# Mutating an antibody Fv against a RelE family toxin

The target is a type II toxin-antitoxin system RelE family toxin from an unclassified Microbacterium.

Target sequence: MNWVTSFADSAWRDFDGLPPKIAQAIVEFTVHTLPENPLRMSKPLLEDFEGLQSARRGDYRVLFYLEEPNQLIVVRARHRRDAYRPPAPGMN

Starting Fv, numbered sequentially along each chain: VH: EVQLQQSGPELEKPGASVKISCKASGYKLTSHHFNWVKQSNGKSLEWIGNINGYDGDTSYNQKFKGRATLTVDKSSSTAYMQLKSLTSEDSAVYYCARSFVGGSMFEYWGQGTTLTVSS VL: DIQMTQSPASLSASVGETVTITCRASKNGLLLLAWYQQKQGKSPQLLVYNANHVWEGVPSRFSGSGSGTQFSLKINSLQPEDFGSYYCQHLRDKPVTFGGGTKLEIK

Here is the predicted structure of the unmutated complex.
Amino acid sequence: MNWVTSFADSAWRDFDGLPPKIAQAIVEFTVHTLPENPLRMSKPLLEDFEGLQSARRGDYRVLFYLEEPNQLIVVRARHRRDAYRPPAPGMN
Amino acid sequence: EVQLQQSGPELEKPGASVKISCKASGYKLTSHHFNWVKQSNGKSLEWIGNINGYDGDTSYNQKFKGRATLTVDKSSSTAYMQLKSLTSEDSAVYYCARSFVGGSMFEYWGQGTTLTVSS
Amino acid sequence: DIQMTQSPASLSASVGETVTITCRASKNGLLLLAWYQQKQGKSPQLLVYNANHVWEGVPSRFSGSGSGTQFSLKINSLQPEDFGSYYCQHLRDKPVTFGGGTKLEIK
């Protein structure tokens, strides 16, 4: 199964706020590594973040969701101290 | 199978308006974005804008803002692009194209609609 | 806006040759670049997404590479059906922008 990575507008905004080398590493992770087994490489979030998965890349967290048939949608990429700050990113 | 079927060729005069349709089939409309692209002289591709098929949210290229209006009719699975104040520079082929989110690649394209604007 | 400088604008090649088309972005696009093929009289079709992922049904002789500001599409062992126009597309920012295109013609 080949997951196709796409980035929501919220993720683009997050990438603009990251150091260039970090943004590069996270994009490479979400495009090359995470799609191999996204559910194994992440954990489901609860409550306000329900429906999102969280994957780790160093001190950073990547929030994403999966949608039929094989879409992997990144919605947030932030340092762990800010990754779960409300409000949760939209899943549309 | 995903298909995007566009309305037929248009011939208009300067100053007029045109509305081009793009009917989607083979998938659930409300989970994708319709993008509109202008191809001039059989070569140059320009993004006009997109519309979210779920909530109708739009984004426009500034070059077309104020002249282009994007809408969607969920009940008929049809997206529309209206272009007003036409000039001869608007003569082109117009495509609709599907993306899953507003910032992803265009997976499927309509067949194109030729617009000719002449006196 | 991110400008895409695509080169060459046109290219003549023979069946069996290997060609490379390049795109340069005016801003770091990370991996958010796609390639499209447009045969004469037809709409564009997706070939490559996220710089180097080949779309379903696309022959393995097509490959993409690059990141940041420099990206390439390589076509190994050209076939008669590969002649047409090719476009890169940058997806990082809005407006979405395309390269100027490369017309690949039979020699």

All structures and binding effects described here come from computation rather than measurement.

## Round 1: leucine in place of VH Gly103, arginine in place of VL Tyr49 and VL Leu91

VH Gly103 in CDR-H3 grazes target Phe7 and Trp12, and VL Leu91 in CDR-L3 grazes Trp12. The framework residue VL Tyr49 rests against target Val4.

The variant comes out far behind the starting design in the prediction. No reliable bound structure emerges. Added bulk and charge beside nonpolar residues may be responsible, but no mutation can be singled out.

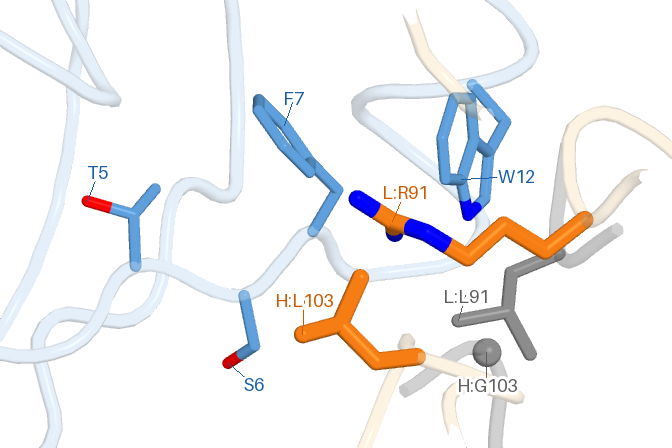
Leucine replaces VH Gly103 and arginine replaces VL Leu91 near target Phe7 and Trp12, with old side chains gray, new ones orange and target residues blue. Only one of the repeated predictions is pictured each time, with dashes for its possible hydrogen bonds; only those that persist from model to model count as bonds in the text.

## Round 2: arginine in place of VL Leu31

This CDR-L1 leucine lies against target Val27, Glu28 and Val31.

Predicted binding is greatly reduced, and the model cannot place the antibody with confidence. Although Glu28 offers an opposite charge, the two valines probably suit a nonpolar neighbor better.

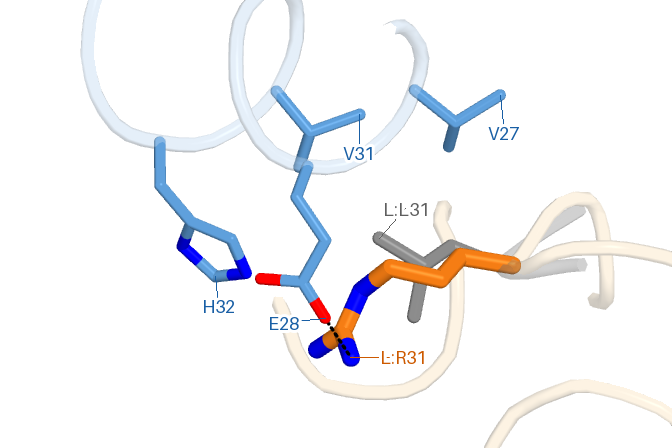
Arginine replaces VL Leu31 near target Val27, Glu28 and Val31.

## Round 3: tyrosine in place of VH Phe100

From CDR-H3, the phenylalanine touches target Glu67, Gln71 and Ile73.

The mutation is predicted to be harmless but no help, and it is not kept. Tyrosine retains only the Gln71 contact, while VL Arg92 gains one with target Trp12. The hydroxyl apparently adds little.

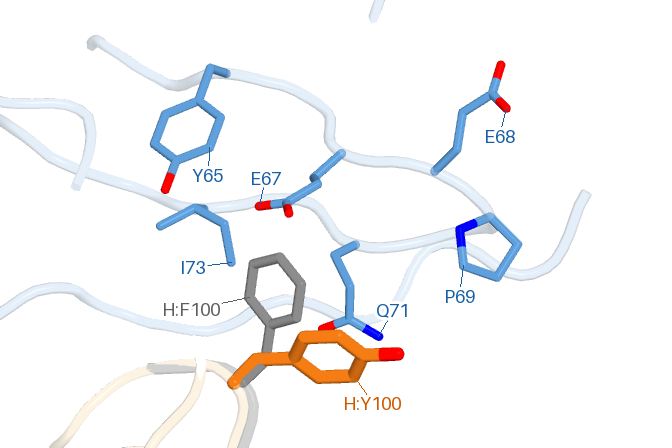
Tyrosine replaces VH Phe100 near target Glu67, Gln71 and Ile73.

## Round 4: valine in place of VH Phe100

The same phenylalanine, against target Glu67, Gln71 and Ile73, gives way to a smaller, branched side chain.

This variant ranks better and becomes the current lead. Valine still touches Gln71 and Ile73, and VH Glu107 gains a hydrogen bond to Gln71. A compact nonpolar group may preserve the useful packing while letting neighbors approach.

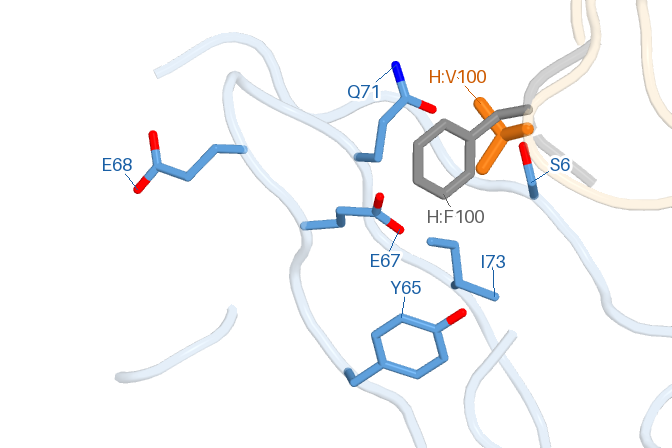
Valine replaces VH Phe100 near target Glu67, Gln71 and Ile73.

## Round 5: aspartate in place of VH Ser31, glutamate in place of VL Asn28, arginine in place of VL Lys94

VH Ser31 in CDR-H1 touches target Asn92, and VL Asn28 in CDR-L1 brushes target Gln24. In CDR-L3, VL Lys94 forms a salt bridge with target Asp9.

The trio ranks far worse than the current lead. Arginine keeps the salt bridge, glutamate finds no lasting partner, and VL Leu31 loses target Val27 and Glu28. The aspartate sits near target Glu67, so repulsion may contribute.

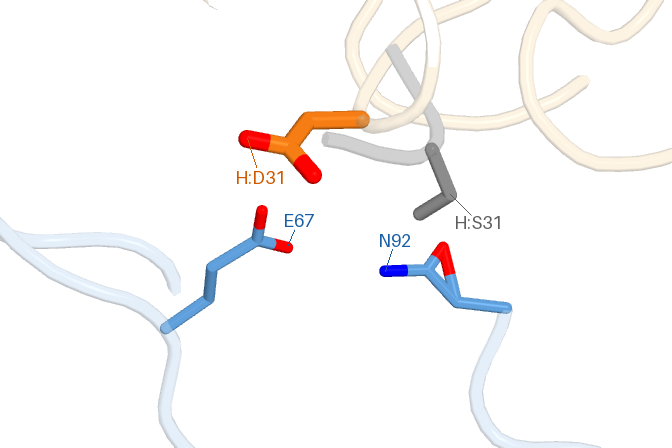
Aspartate replaces VH Ser31 near target Glu67 and Asn92.

## Round 6: arginine in place of VH Thr30, tyrosine in place of VL Leu32, histidine in place of VL Asn50

VH Thr30 in CDR-H1 just reaches target Glu67, and VL Leu32 in CDR-L1 meets target Phe7 and Trp12. VL Asn50 in CDR-L2 hydrogen-bonds to the target's Thr5 backbone and touches Val31.

Together these are predicted to be very harmful. Both new VL residues keep the old contacts, and the arginine makes a backbone hydrogen bond with Glu67. However, VH Glu107 loses its bond to target Gln71 and VL Leu30 leaves target Val27, suggesting that the larger side chains shift the fit.

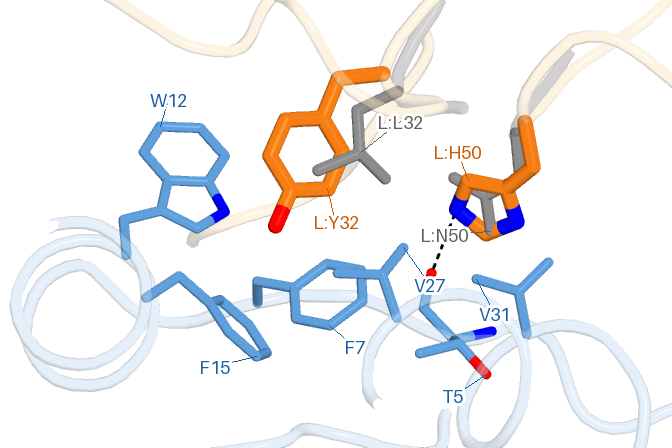
Histidine replaces VL Asn50 and tyrosine replaces VL Leu32 near target Thr5, Phe7, Trp12 and Val31.

## Round 7: glutamine in place of VH Glu107

This CDR-H3 glutamate hydrogen-bonds to target Gln71.

Predicted binding is improved, and glutamine is carried forward. The bond persists, VH His32 gains another to target Glu67, and VL Leu32 reaches target Val27. Shedding a negative charge near this acidic part of the target plausibly helps.

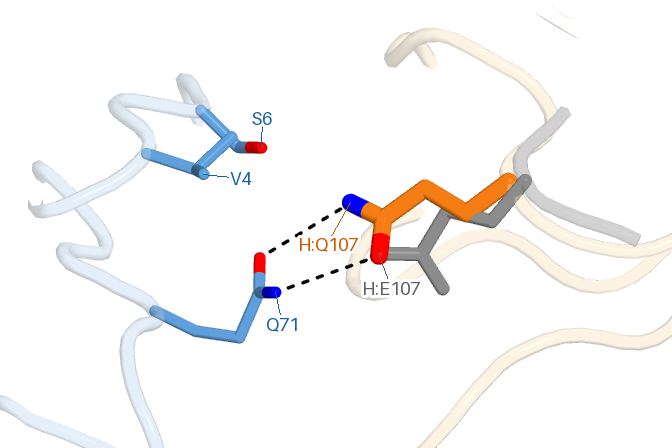
Glutamine replaces VH Glu107 near target Val4, Ser6 and Gln71.

## Round 8: methionine in place of VH Gln107, tyrosine in place of VL Leu30, lysine in place of VL Leu31

VH Gln107 hydrogen-bonds to target Gln71. In CDR-L1, VL Leu30 touches target Gln24 and Val27, while VL Leu31 covers Val27, Glu28 and Val31.

The combination comes out behind in the prediction. Tyrosine adds target Ala23, but methionine only leans on Gln71 and lysine loses Val27. Either the missing hydrogen bond or the charge beside the valines could be costly.

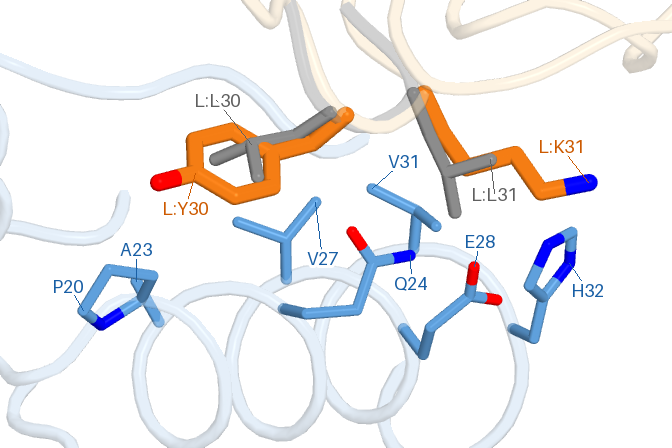
Lysine replaces VL Leu31 and tyrosine replaces VL Leu30 near target Ala23, Gln24, Val27, Glu28 and Val31.

## Round 9: valine in place of VH Tyr27

This CDR-H1 tyrosine has no lasting contact with the target.

Predicted binding is essentially unchanged, so the current lead stays. Valine makes no steady contact either, which likely explains the tolerance, although VH Ser31 loses target Asn92.

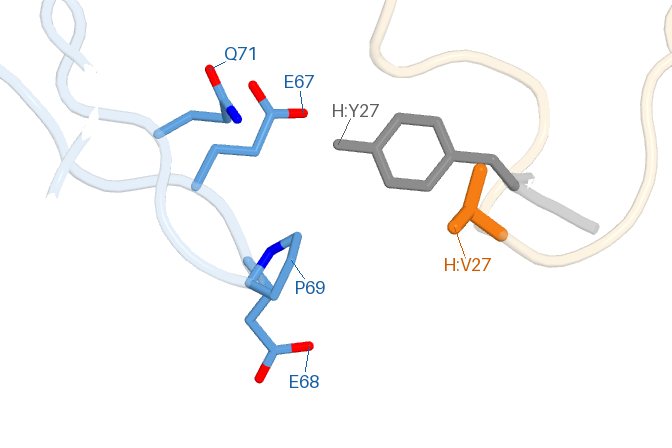
Valine replaces VH Tyr27, shown with target Glu67, Glu68, Pro69 and Gln71.

## Round 10: serine in place of VH Asn52, lysine in place of VL Leu91, tyrosine in place of VL Arg92

VH Asn52 in CDR-H2 grazes target Asn92, and VL Leu91 grazes target Trp12. In CDR-L3, VL Arg92 lies against Trp12, makes a backbone hydrogen bond with it and forms a salt bridge with target Asp16.

The variant ranks far worse, with no dependable model of the complex. Tyrosine cannot supply the salt bridge, and VL position 91 again carries a charge beside Trp12. Both are plausible causes, though neither is tested alone.

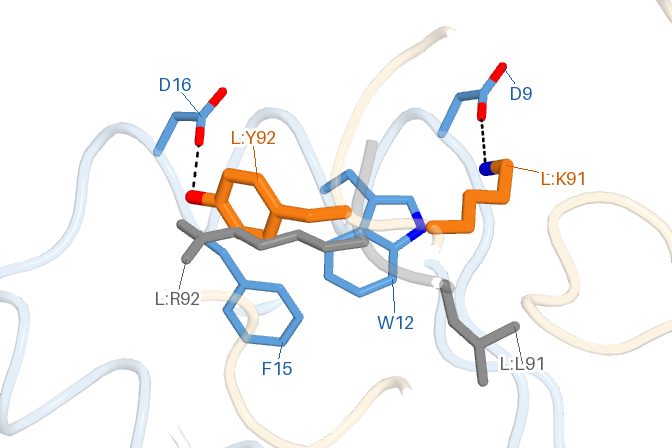
Tyrosine replaces VL Arg92 and lysine replaces VL Leu91 near target Trp12 and Asp16.

## Round 11: proline in place of VH Gly102, isoleucine in place of VL His53, serine in place of VL Asp93

VL His53 in CDR-L2 touches target Val31 and hydrogen-bonds to its backbone. VH Gly102 in CDR-H3 and VL Asp93 in CDR-L3 make no steady target contact in the current lead.

The set is predicted to be helpful, and all three are kept. Isoleucine stays against Val31 without the hydrogen bond, while VL Asn52 gains one to target His32. Proline and serine have no steady partners, but may stiffen a loop and remove a charge that originally lay near target Asp16. Their separate contributions are unknown.

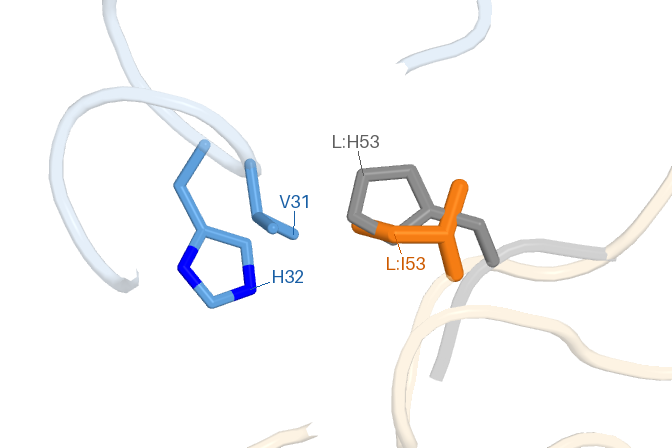
Isoleucine replaces VL His53 near target Val31 and His32.

## Round 12: tyrosine in place of VH His32, serine in place of VH Val100, isoleucine in place of VL Trp55

VH His32 in CDR-H1 now only skims target Glu67, and VH Val100 touches target Gln71 and Ile73. VL Trp55 in CDR-L2 rests on target Val4.

Predicted binding is reduced. Serine hydrogen-bonds to Gln71 but loses Ile73, and neither tyrosine nor isoleucine holds a contact. The lost nonpolar packing may outweigh the gains, which include VH Met105 reaching Val4.

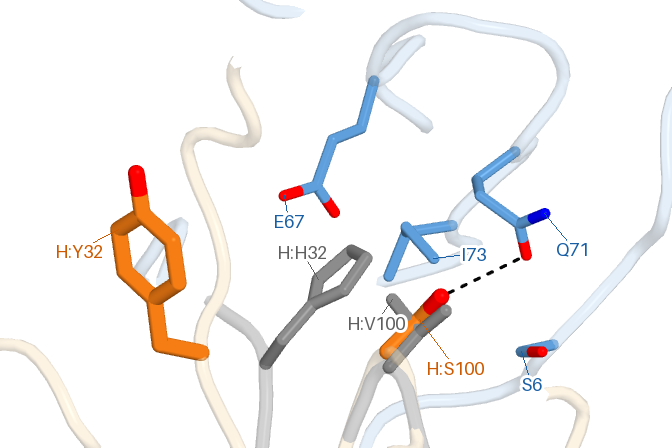
Serine replaces VH Val100 and tyrosine replaces VH His32 near target Glu67, Gln71 and Ile73.

## Round 13: serine in place of VL Tyr49

This framework tyrosine lies against target Val4, on a strand.

The mutation ranks worse. Serine hardly reaches Val4, suggesting that the ring provides useful cover despite lying outside the CDRs.

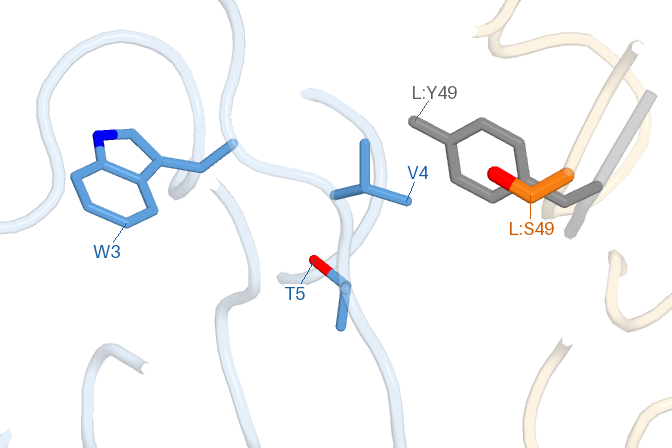
Serine replaces VL Tyr49 near target Trp3, Val4 and Thr5.

## Round 14: lysine in place of VH Gln107

The glutamine hydrogen-bonds to target Gln71.

Lysine comes out behind in the prediction. It keeps that bond, though VL Leu32 loses target Trp12. Since glutamine also outranks glutamate, this position seems to prefer an uncharged hydrogen-bonding group.

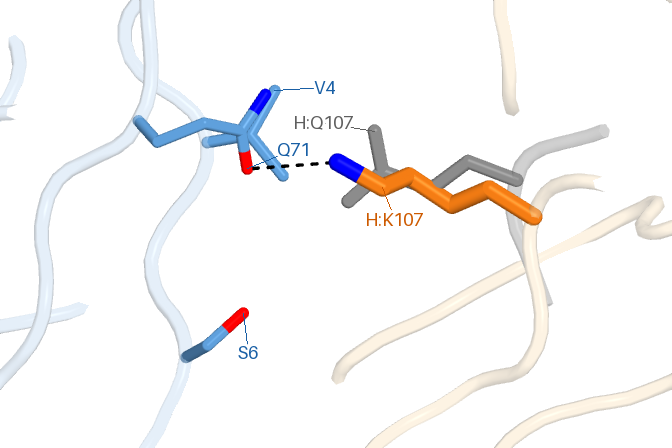
Lysine replaces VH Gln107 near target Val4, Ser6 and Gln71.

## Round 15: serine in place of VH Tyr54, methionine in place of VL Leu33, serine in place of VL Pro95

These residues sit in CDR-H2, CDR-L1 and CDR-L3 respectively, and none steadily touches the target in the current lead.

The variant comes out ahead in the prediction and is adopted. The new residues make no steady contacts either, so the effect is probably indirect. VL Leu30 reaches target Trp12, VL Leu91 makes a backbone hydrogen bond with it, and VL Leu32 regains target Val27. Meanwhile, VL Leu30 releases target Gln24, and VL Leu31 releases Val27 and Glu28.

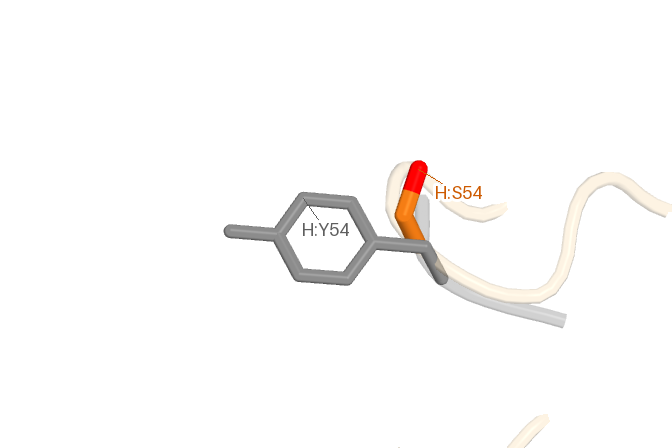
Serine replaces VH Tyr54, with no target residue close enough to draw.

## The final design

The best design overall combines the mutations from rounds 4, 7, 11 and 15. It ranks far better than the start, and its interface is modelled with confidence.

Final Fv: VH: EVQLQQSGPELEKPGASVKISCKASGYKLTSHHFNWVKQSNGKSLEWIGNINGSDGDTSYNQKFKGRATLTVDKSSSTAYMQLKSLTSEDSAVYYCARSVVPGSMFQYWGQGTTLTVSS VL: DIQMTQSPASLSASVGETVTITCRASKNGLLLMAWYQQKQGKSPQLLVYNANIVWEGVPSRFSGSGSGTQFSLKINSLQPEDFGSYYCQHLRSKSVTFGGGTKLEIK

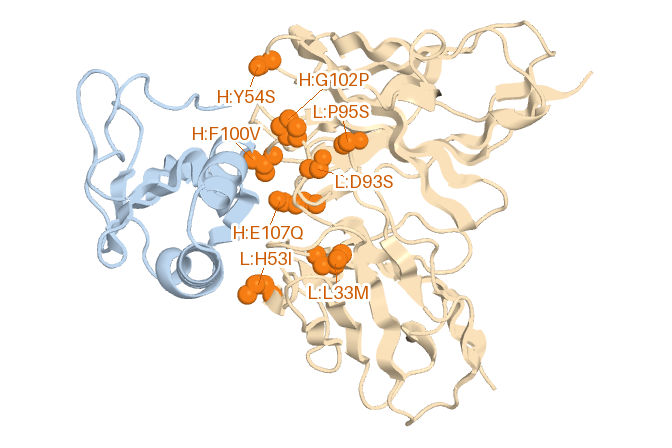
The final complex shows the target in pale blue, the binder in pale orange and side chains that differ from the start as orange spheres.

## What this target wants from a binder

The predictions favor nonpolar side chains along the target's helices. VL Leu30 and Leu32 share target Trp12 and Val27, and VL Ile53 covers target Val31 and His32. On the strands, they favor aromatic cover for target Val4, from VL Tyr49 and Trp55, and a compact valine at VH position 100 against target Gln71 and Ile73.

Polar groups complete the modelled interface. Neutral VH Gln107 hydrogen-bonds to target Gln71, VH Ser31 and His32 to target Glu67, VL Asn50 to the target's Thr5 backbone, and VL Asn52 to target His32. Positively charged VL Arg92 pairs with target Asp16, and VL Lys94 lies against target Asp9.

Single mutations argue against arginine at VL position 31, a small serine at VL position 49, and either charge at VH position 107. Combined mutations suggest, less firmly, avoiding an acid near target Glu67, a positive charge at VL position 91, and loss of the salt bridge to target Asp16.